# Mutational analysis of an antibody Fv against a HicB family antitoxin

This site on an Actinomycetes type II HicB family antitoxin posed a mixed chemical problem: hydrophobic helix side chains lay beside exposed strand backbone and scattered, mostly acidic charges. A binder had to cover the nonpolar surface while finding partners for the polar groups. Binding was never measured; all structures and outcomes were computed.

Target: MKEVFTAQALRDGKWWVVSIEGTGKTQGKTLREAKEMAVDMISLFHELDATDFEVELIPVLPIKLDKEVKAARAAIVDLELRQIRVAKKSRKAAQDLVQAAGLTGKDAAEVLGISAQRVSQLLRADG

Starting Fv: VH: QVQLVESGGGLVQPGGSLRLSCAASGLTISKYPMNWVRQAPGKGLEWVSVIAYKDRTNYADSVKGRFTISRHNSKNTLYLEMNSLRPEDTAVYYCARSDAKYAGGMDVWGQGTTVTVSS VL: DIQLTQSPSSLSASVGDRVTITCQASQDSNIDVNWYQQKPGKAPKLLIYDTSKLHTGVPSRFSASGSGTDFTFTISSLQPEDIATYYCQHQHLSNPLLWTFGGGTKVEIK

Structure prediction before any mutation:
Amino acid sequence: MKEVFTAQALRDGKWWVVSIEGTGKTQGKTLREAKEMAVDMISLFHELDATDFEVELIPVLPIKLDKEVKAARAAIVDLELRQIRVAKKSRKAAQDLVQAAGLTGKDAAEVLGISAQRVSQLLRADG
Amino acid sequence: QVQLVESGGGLVQPGGSLRLSCAASGLTISKYPMNWVRQAPGKGLEWVSVIAYKDRTNYADSVKGRFTISRHNSKNTLYLEMNSLRPEDTAVYYCARSDAKYAGGMDVWGQGTTVTVSS
Amino acid sequence: DIQLTQSPSSLSASVGDRVTITCQASQDSNIDVNWYQQKPGKAPKLLIYDTSKLHTGVPSRFSASGSGTDFTFTISSLQPEDIATYYCQHQHLSNPLLWTFGGGTKVEIK
Repeated sequence: MKEVFTAQALRDGKWWVVSIEGTGKTQGKTLREAKEMAVDMISLFHELDATDFEVELIPVLPIKLDKEVKAARAAIVDLELRQIRVAKKSRKAAQDLVQAAGLTGKDAAEVLGISAQRVSQLLRADG
Repeated sequence: QVQLVESGGGLVQPGGSLRLSCAASGLTISKYPMNWVRQAPGKGLEWVSVIAYKDRTNYADSVKGRFTISRHNSKNTLYLEMNSLRPEDTAVYYCARSDAKYAGGMDVWGQGTTVTVSS
Repeated sequence: DIQLTQSPSSLSASVGDRVTITCQASQDSNIDVNWYQQKPGKAPKLLIYDTSKLHTGVPSRFSASGSGTDFTFTISSLQPEDIATYYCQHQHLSNPLLWTFGGGTKVEIK
């Protein structure tokens, strides 16, 4: 169980200014550099090796942009979940068309509106 | 009771050398960034040098290459080795502790030791 | 690098007066400043850290605020024991092992 330091990164021109709870401020040109600077500052002022703690770096964005980013991230997750559901439904349907109804892979592809190569993939055991 | 006590100041000719000491009691110097700060007669405070965790050091540009900060953790003593001294190095030299809980503010100071560089 | 310019360099005020000292940063940034009091013949003493937070035991008549380039230190009711030189200071954002002091403001009682 490692100690966790919370740090907020605020964009200021070309810099990310990092405010580290209980420690102070530093900066970096990227979020990665800013986190590295925060780790270094915590190490120097709290007498800890970098492996003995973690930094939770929280970027602070304007509220309008923050909403846009959160919405985009939620949409990405939703797409990933939908892709999983589509793959499961397509596999079930292809299996039923070929195995239960006795269609050829070509005819199953026509019915599903996908390629015959995709039907062949869906019918493999380790999908 | 937390205390820092500087010693080793004195009169030295330009080009000379001097070593300052800062003895600590009531605090462990290896647990904090430890600083030297100087003040020329009638002038303001000037940060000089720091030593921190794993003996990481930094120096003001005005003293780089001439001054060396060090510490002896078992003696709980901070040092400043000053070489190639110049008249503008004339000052009272303070040691000071930085503390993370005060955003790196220097919360403990010694009373200072006087260095005079003149011919 | 961000330099600090204090103003005024000196001032005189009466006991009970409100005293205001300014510390101006050379660039607009998100730095925080610390404030120190140095009484004649003594070592400096930390009064305020992180722009506005009072150090332990510091009387409530001392306060400070600011952001960007303009930082202000205030004594709400000057007392005789407040005769001192006051310094602002910051720790550099680019290097956490680098500090810069302002030039100081000498406060006297008239």

Binder residues carry HC (heavy chain) or LC (light chain), and unprefixed residues belong to the target. Numbering is sequential along each chain.

In the starting model, CDR-H2 met D40, D49 and the residues around L44, while HC P33, CDR-H3 and CDR-L3 converged on F45. CDR-L1 and LC L93 lay along the target's strands. This design served as the first lead.

## 1. HC G104->P and LC N30->L

With HC G104->P and LC N30->L, predicted affinity increased relative to the starting design. In CDR-H3, proline packed on M41 and F45, whereas glycine had only grazed the target. In CDR-L1, leucine exchanged a hydrogen bond to D12 for packing on L10 and D12, retaining V17. Both plausibly buried more nonpolar surface, and both were carried forward.

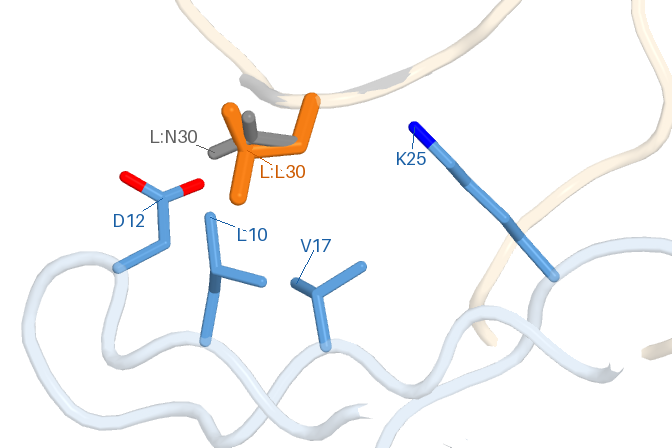
LC N30->L beside L10, D12, V17 and K25, with the old side chain gray, the new one orange and target residues blue. Dashes in these pictures mark polar contacts in a single prediction; some don't hold up in repeat predictions, and the text doesn't count them.

## 2. HC N58->S, HC S98->R and HC A100->S

For predicted binding, combining HC N58->S, HC S98->R and HC A100->S was beneficial. HC R98 and HC S100 hydrogen-bonded to the backbone of T23 and F45, respectively, and both packed on F45. HC K101 gained contacts with G22 and H46, while HC P104 shifted from M41 and F45 to G22. HC position 58 made no lasting contact with either side chain. Better pairing of CDR-H3 with target backbone probably contributed, and all three mutations entered the current lead.

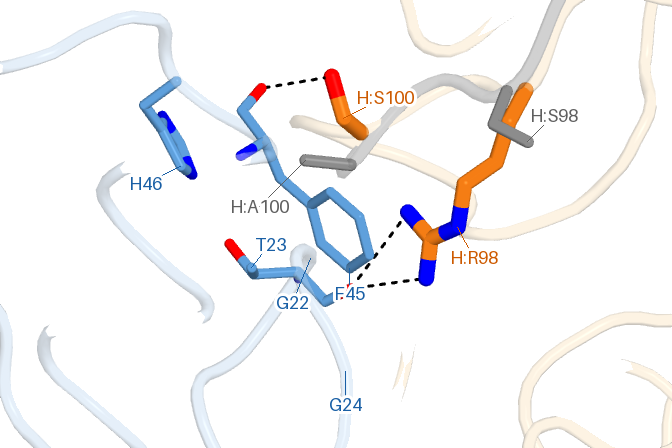
HC A100->S and HC S98->R near G22, T23, G24, F45 and H46.

## 3. HC Y102->I and LC L97->Y

When HC Y102->I and LC L97->Y were made, predicted binding went down sharply. HC I102 preserved the backbone hydrogen bond to G22. In CDR-L3, leucine had packed on L44 and F45, but tyrosine reached only L44, suggesting that its ring fitted this hydrophobic patch poorly. Neither mutation was kept.

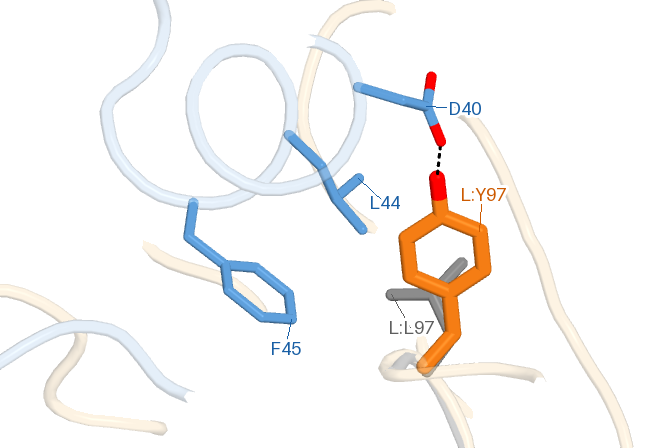
LC L97->Y near D40, L44 and F45.

## 4. LC K53->V and LC S94->N

LC K53->V with LC S94->N seemed to diminish modelled affinity, and the pair was discarded. Valine removed the CDR-L2 salt bridge to E21, while LC N94, like serine, only brushed Q27 and M37. The lost charge pair was the likelier cause.

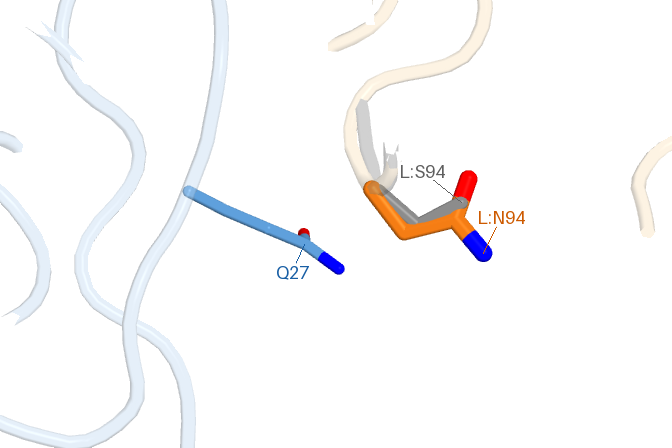
LC S94->N beside Q27.

## 5. HC R56->N and LC L93->F

The predicted affinity of the HC R56->N, LC L93->F mutant decreased greatly. No reliable binding mode emerged, so new contacts could not be assigned. In the current lead, which was retained, HC R56 paired with D40 and packed on L44, while LC L93 lay against V17, K25 and Q27. Loss of charge or added bulk could have been responsible.

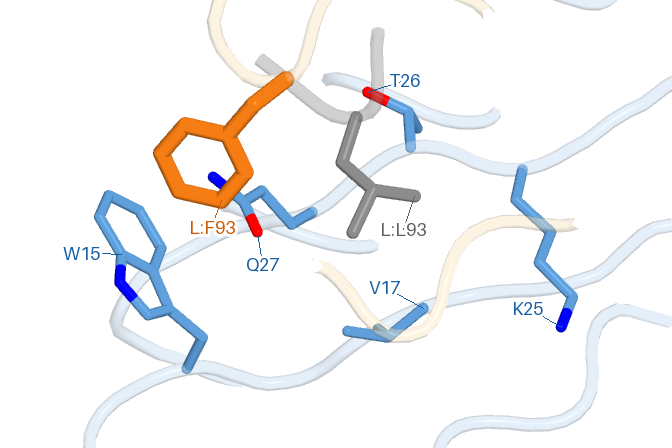
LC L93->F near W15, V17, K25, T26 and Q27, with the mutant laid onto the earlier design's pose.

## 6. HC K101->H, LC L93->F and LC P96->Q

With HC K101->H, LC L93->F and LC P96->Q, computed affinity fell far below that of the current lead. LC F93 left V17 and Q27 for the helical surface around M41 and F45, and LC Q96 lost proline's packing on T26, M41 and F45. HC H101 hydrogen-bonded to H46 but gave up the backbone bond to G22. The rearranged CDR-L3 apparently fitted less well, and the mutant was dropped.

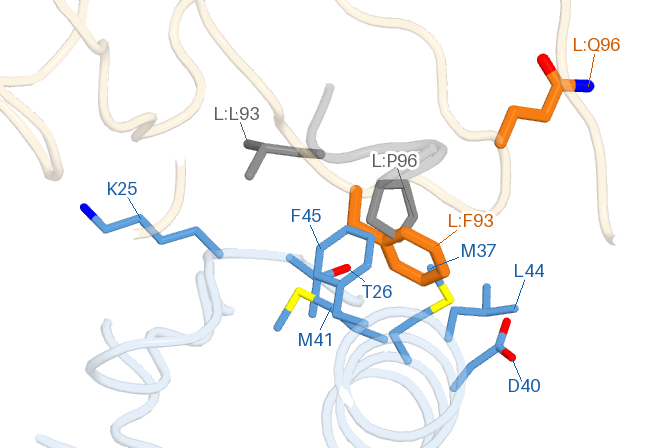
LC L93->F and LC P96->Q near K25, T26, M41, L44 and F45, with the old binder laid onto the new pose.

## 7. HC Y53->K and LC P96->M

For predicted binding, HC Y53->K with LC P96->M was harmful, and neither was adopted. HC K53 formed a salt bridge with D49, where tyrosine had hydrogen-bonded, while HC K54 lost its own. LC M96 kept proline's partners and added D40 and L44. These contacts did not readily explain the decline.

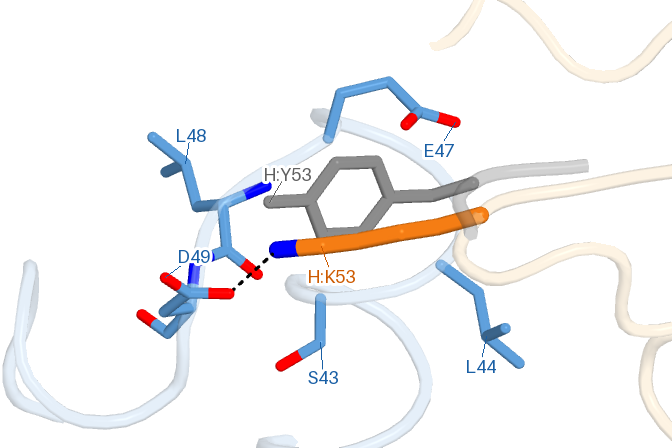
HC Y53->K among S43, L44, E47, L48 and D49.

## 8. LC S29->R and LC L98->V

Once LC S29->R and LC L98->V were introduced, predicted binding went up. Serine had scarcely reached D12; arginine formed a salt bridge with it, packed on W15 and hydrogen-bonded to Q27. A long cationic side chain suits such neighboring acidic and aromatic groups. LC position 98 had no stable contact before or after, so arginine probably drove the gain. Both mutations joined the current lead.

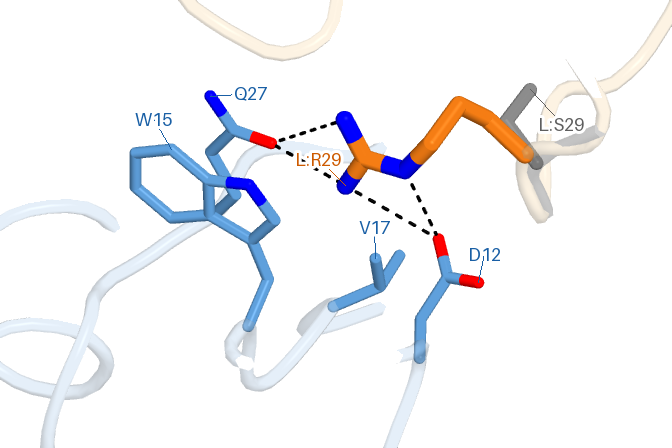
LC S29->R near D12, W15, V17 and Q27.

## 9. HC P104->S and LC R29->E

HC P104->S with LC R29->E appeared to diminish predicted affinity severely. Glutamate lost the W15 and Q27 contacts and barely approached D12, consistent with repulsion between like charges. HC S104 gave up proline's packing on G22 and T23, and HC S100 disengaged from F45 and H46. With both chains affected, the cause remained ambiguous. The current lead stood.

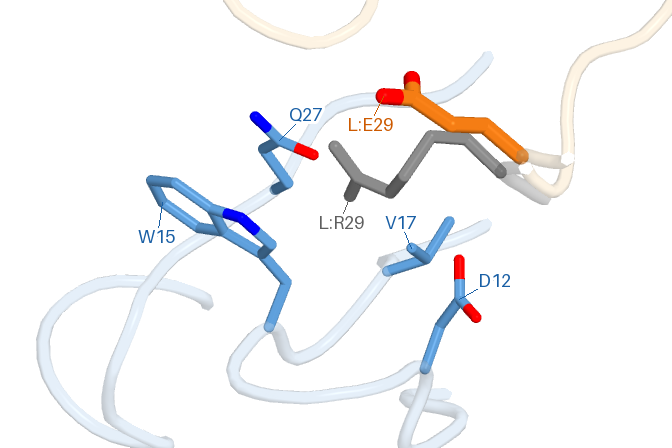
LC R29->E near D12, W15, V17 and Q27.

## 10. HC Y32->D and LC L97->I

For the HC Y32->D, LC L97->I mutant, predicted affinity decreased steeply, and the complex could not be modelled with confidence. Aspartate in CDR-H1 may have repelled E47, which tyrosine had lightly touched. Alternatively, beta-branched isoleucine may have disturbed the fit on L44 and F45. Both mutations were set aside.

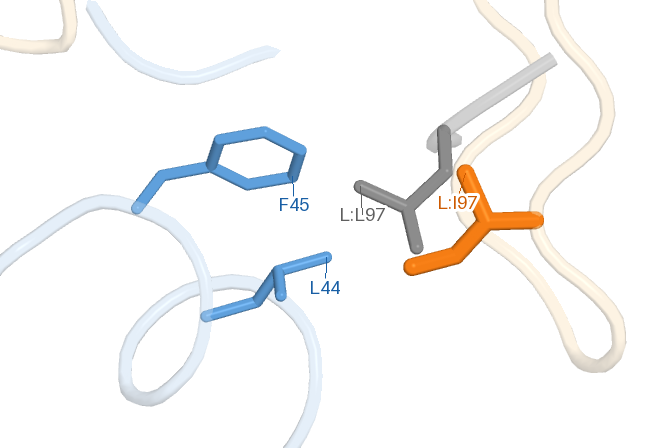
LC L97->I beside L44 and F45.

## 11. HC K31->T, HC Y53->R and HC Y102->H

With HC K31->T, HC Y53->R and HC Y102->H, predicted affinity roughly matched the current lead, which remained in place. HC T31 packed on E47, and HC H102 kept the backbone bond to G22. HC R53 hydrogen-bonded to the backbone of S43, H46 and L48 and took over the D49 salt bridge from HC K54. Gains and losses may have offset each other.

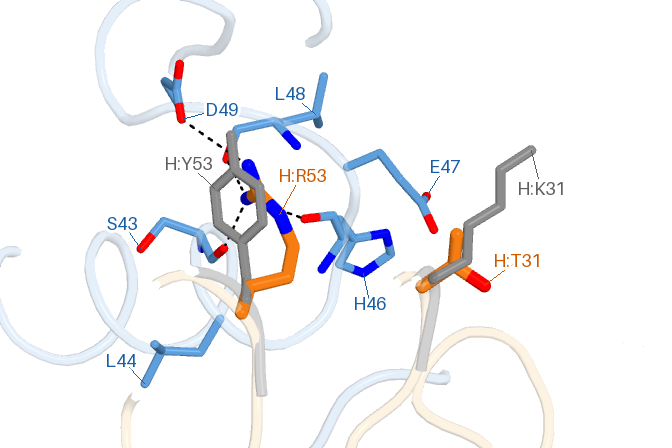
HC Y53->R and HC K31->T near S43, L44, H46, E47, L48 and D49.

## 12. HC Y53->G, HC R56->K and HC Y102->H

For predicted binding, HC Y53->G, HC R56->K and HC Y102->H were together largely inconsequential and were not carried forward. HC G53 replaced tyrosine's contacts with a backbone hydrogen bond to L44. HC K56 still packed on L44, and HC H102 still bonded to G22. The salt bridges to D40 and D49 both disappeared, suggesting that neither they nor the HC Y53 ring were essential.

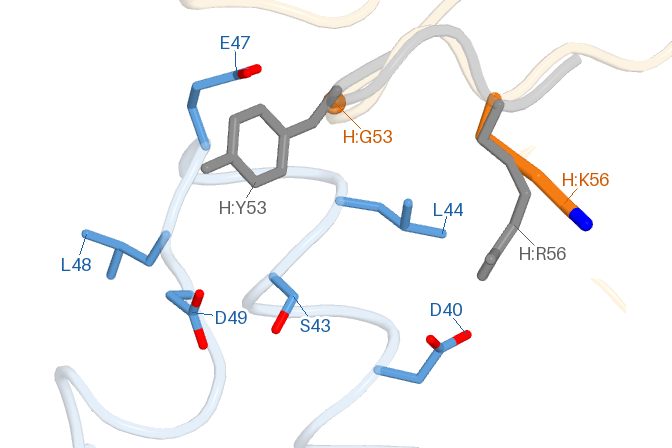
HC Y53->G and HC R56->K near D40, S43, L44, E47, L48 and D49.

## 13. HC K31->S, LC L30->I and LC L93->F

When HC K31->S, LC L30->I and LC L93->F were combined, predicted binding dropped substantially. HC S31 gained a backbone hydrogen bond to E47. LC I30 kept leucine's packing but lost the backbone bond to K25, while LC F93 lost K25 packing and backbone pairing with Q27. Phenylalanine here had repeatedly accompanied large losses, suggesting excess bulk, although it was never tested alone. The mutant was rejected.

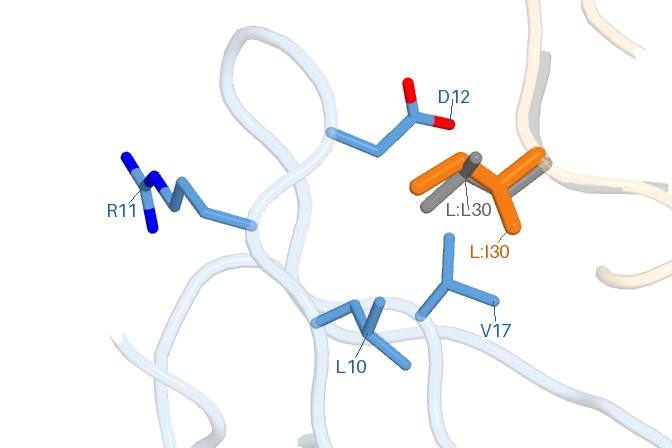
LC L30->I near L10, R11, D12 and V17.

## 14. LC L30->D and LC I31->V

LC L30->D with LC I31->V seemed to diminish computed affinity greatly, leaving the current lead unchanged. Aspartate formed a salt bridge with K25 but lost D12 and V17, and CDR-H3 loosened its hold on G22 and T23. LC V31, like isoleucine, only skimmed K25. A carboxylate probably suited this partly hydrophobic surface beside D12 poorly.

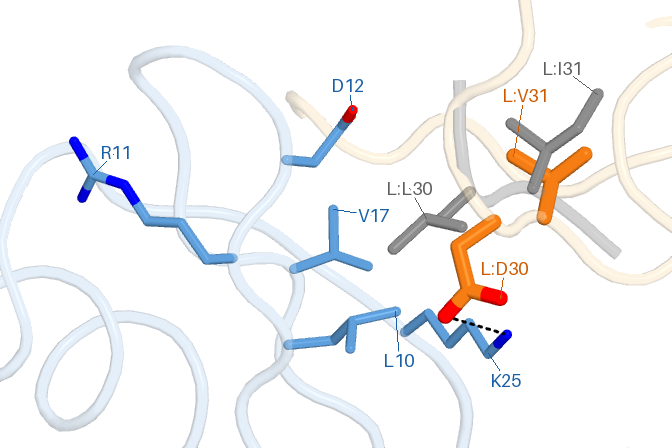
LC L30->D and LC I31->V near L10, R11, D12, V17 and K25.

## Best design and preferences of the site

Mutant 8 was the best overall, with a confidently modelled interface and predicted binding far better than the start. It carried HC N58->S, HC S98->R, HC A100->S, HC G104->P, LC S29->R, LC N30->L and LC L98->V.

Final Fv: VH: QVQLVESGGGLVQPGGSLRLSCAASGLTISKYPMNWVRQAPGKGLEWVSVIAYKDRTSYADSVKGRFTISRHNSKNTLYLEMNSLRPEDTAVYYCARRDSKYAPGMDVWGQGTTVTVSS VL: DIQLTQSPSSLSASVGDRVTITCQASQDRLIDVNWYQQKPGKAPKLLIYDTSKLHTGVPSRFSASGSGTDFTFTISSLQPEDIATYYCQHQHLSNPLVWTFGGGTKVEIK

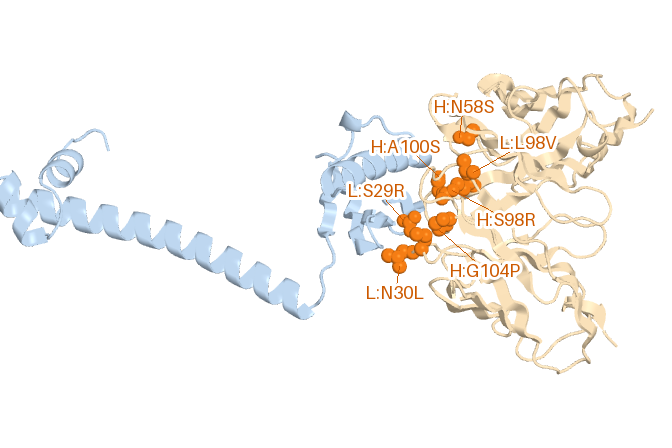
The final complex, with the target pale blue, the binder pale orange and side chains differing from the start as orange spheres.

Because mutations were tested in groups, individual preferences remained inferences. The predictions favored nonpolar cover for M41, L44 and F45 from LC P96 and LC L97, with HC P33 also on F45, and leucine at LC 30 and LC 93 against the strands around V17. They favored hydrogen bonds to target backbone from HC R98 and HC S100, with HC P104 packed on G22 and T23. Positive charge was preferred at LC 29, facing D12 and W15, and at LC 53, facing E21, whereas the CDR-H2 contacts with D40 and D49 appeared more forgiving.

The predictions argued against acidic residues near D12 and possibly E47, aromatic rings at LC 93 or LC 97, and, more tentatively, replacing LC P96 or exchanging LC L30 or LC L97 for isoleucine.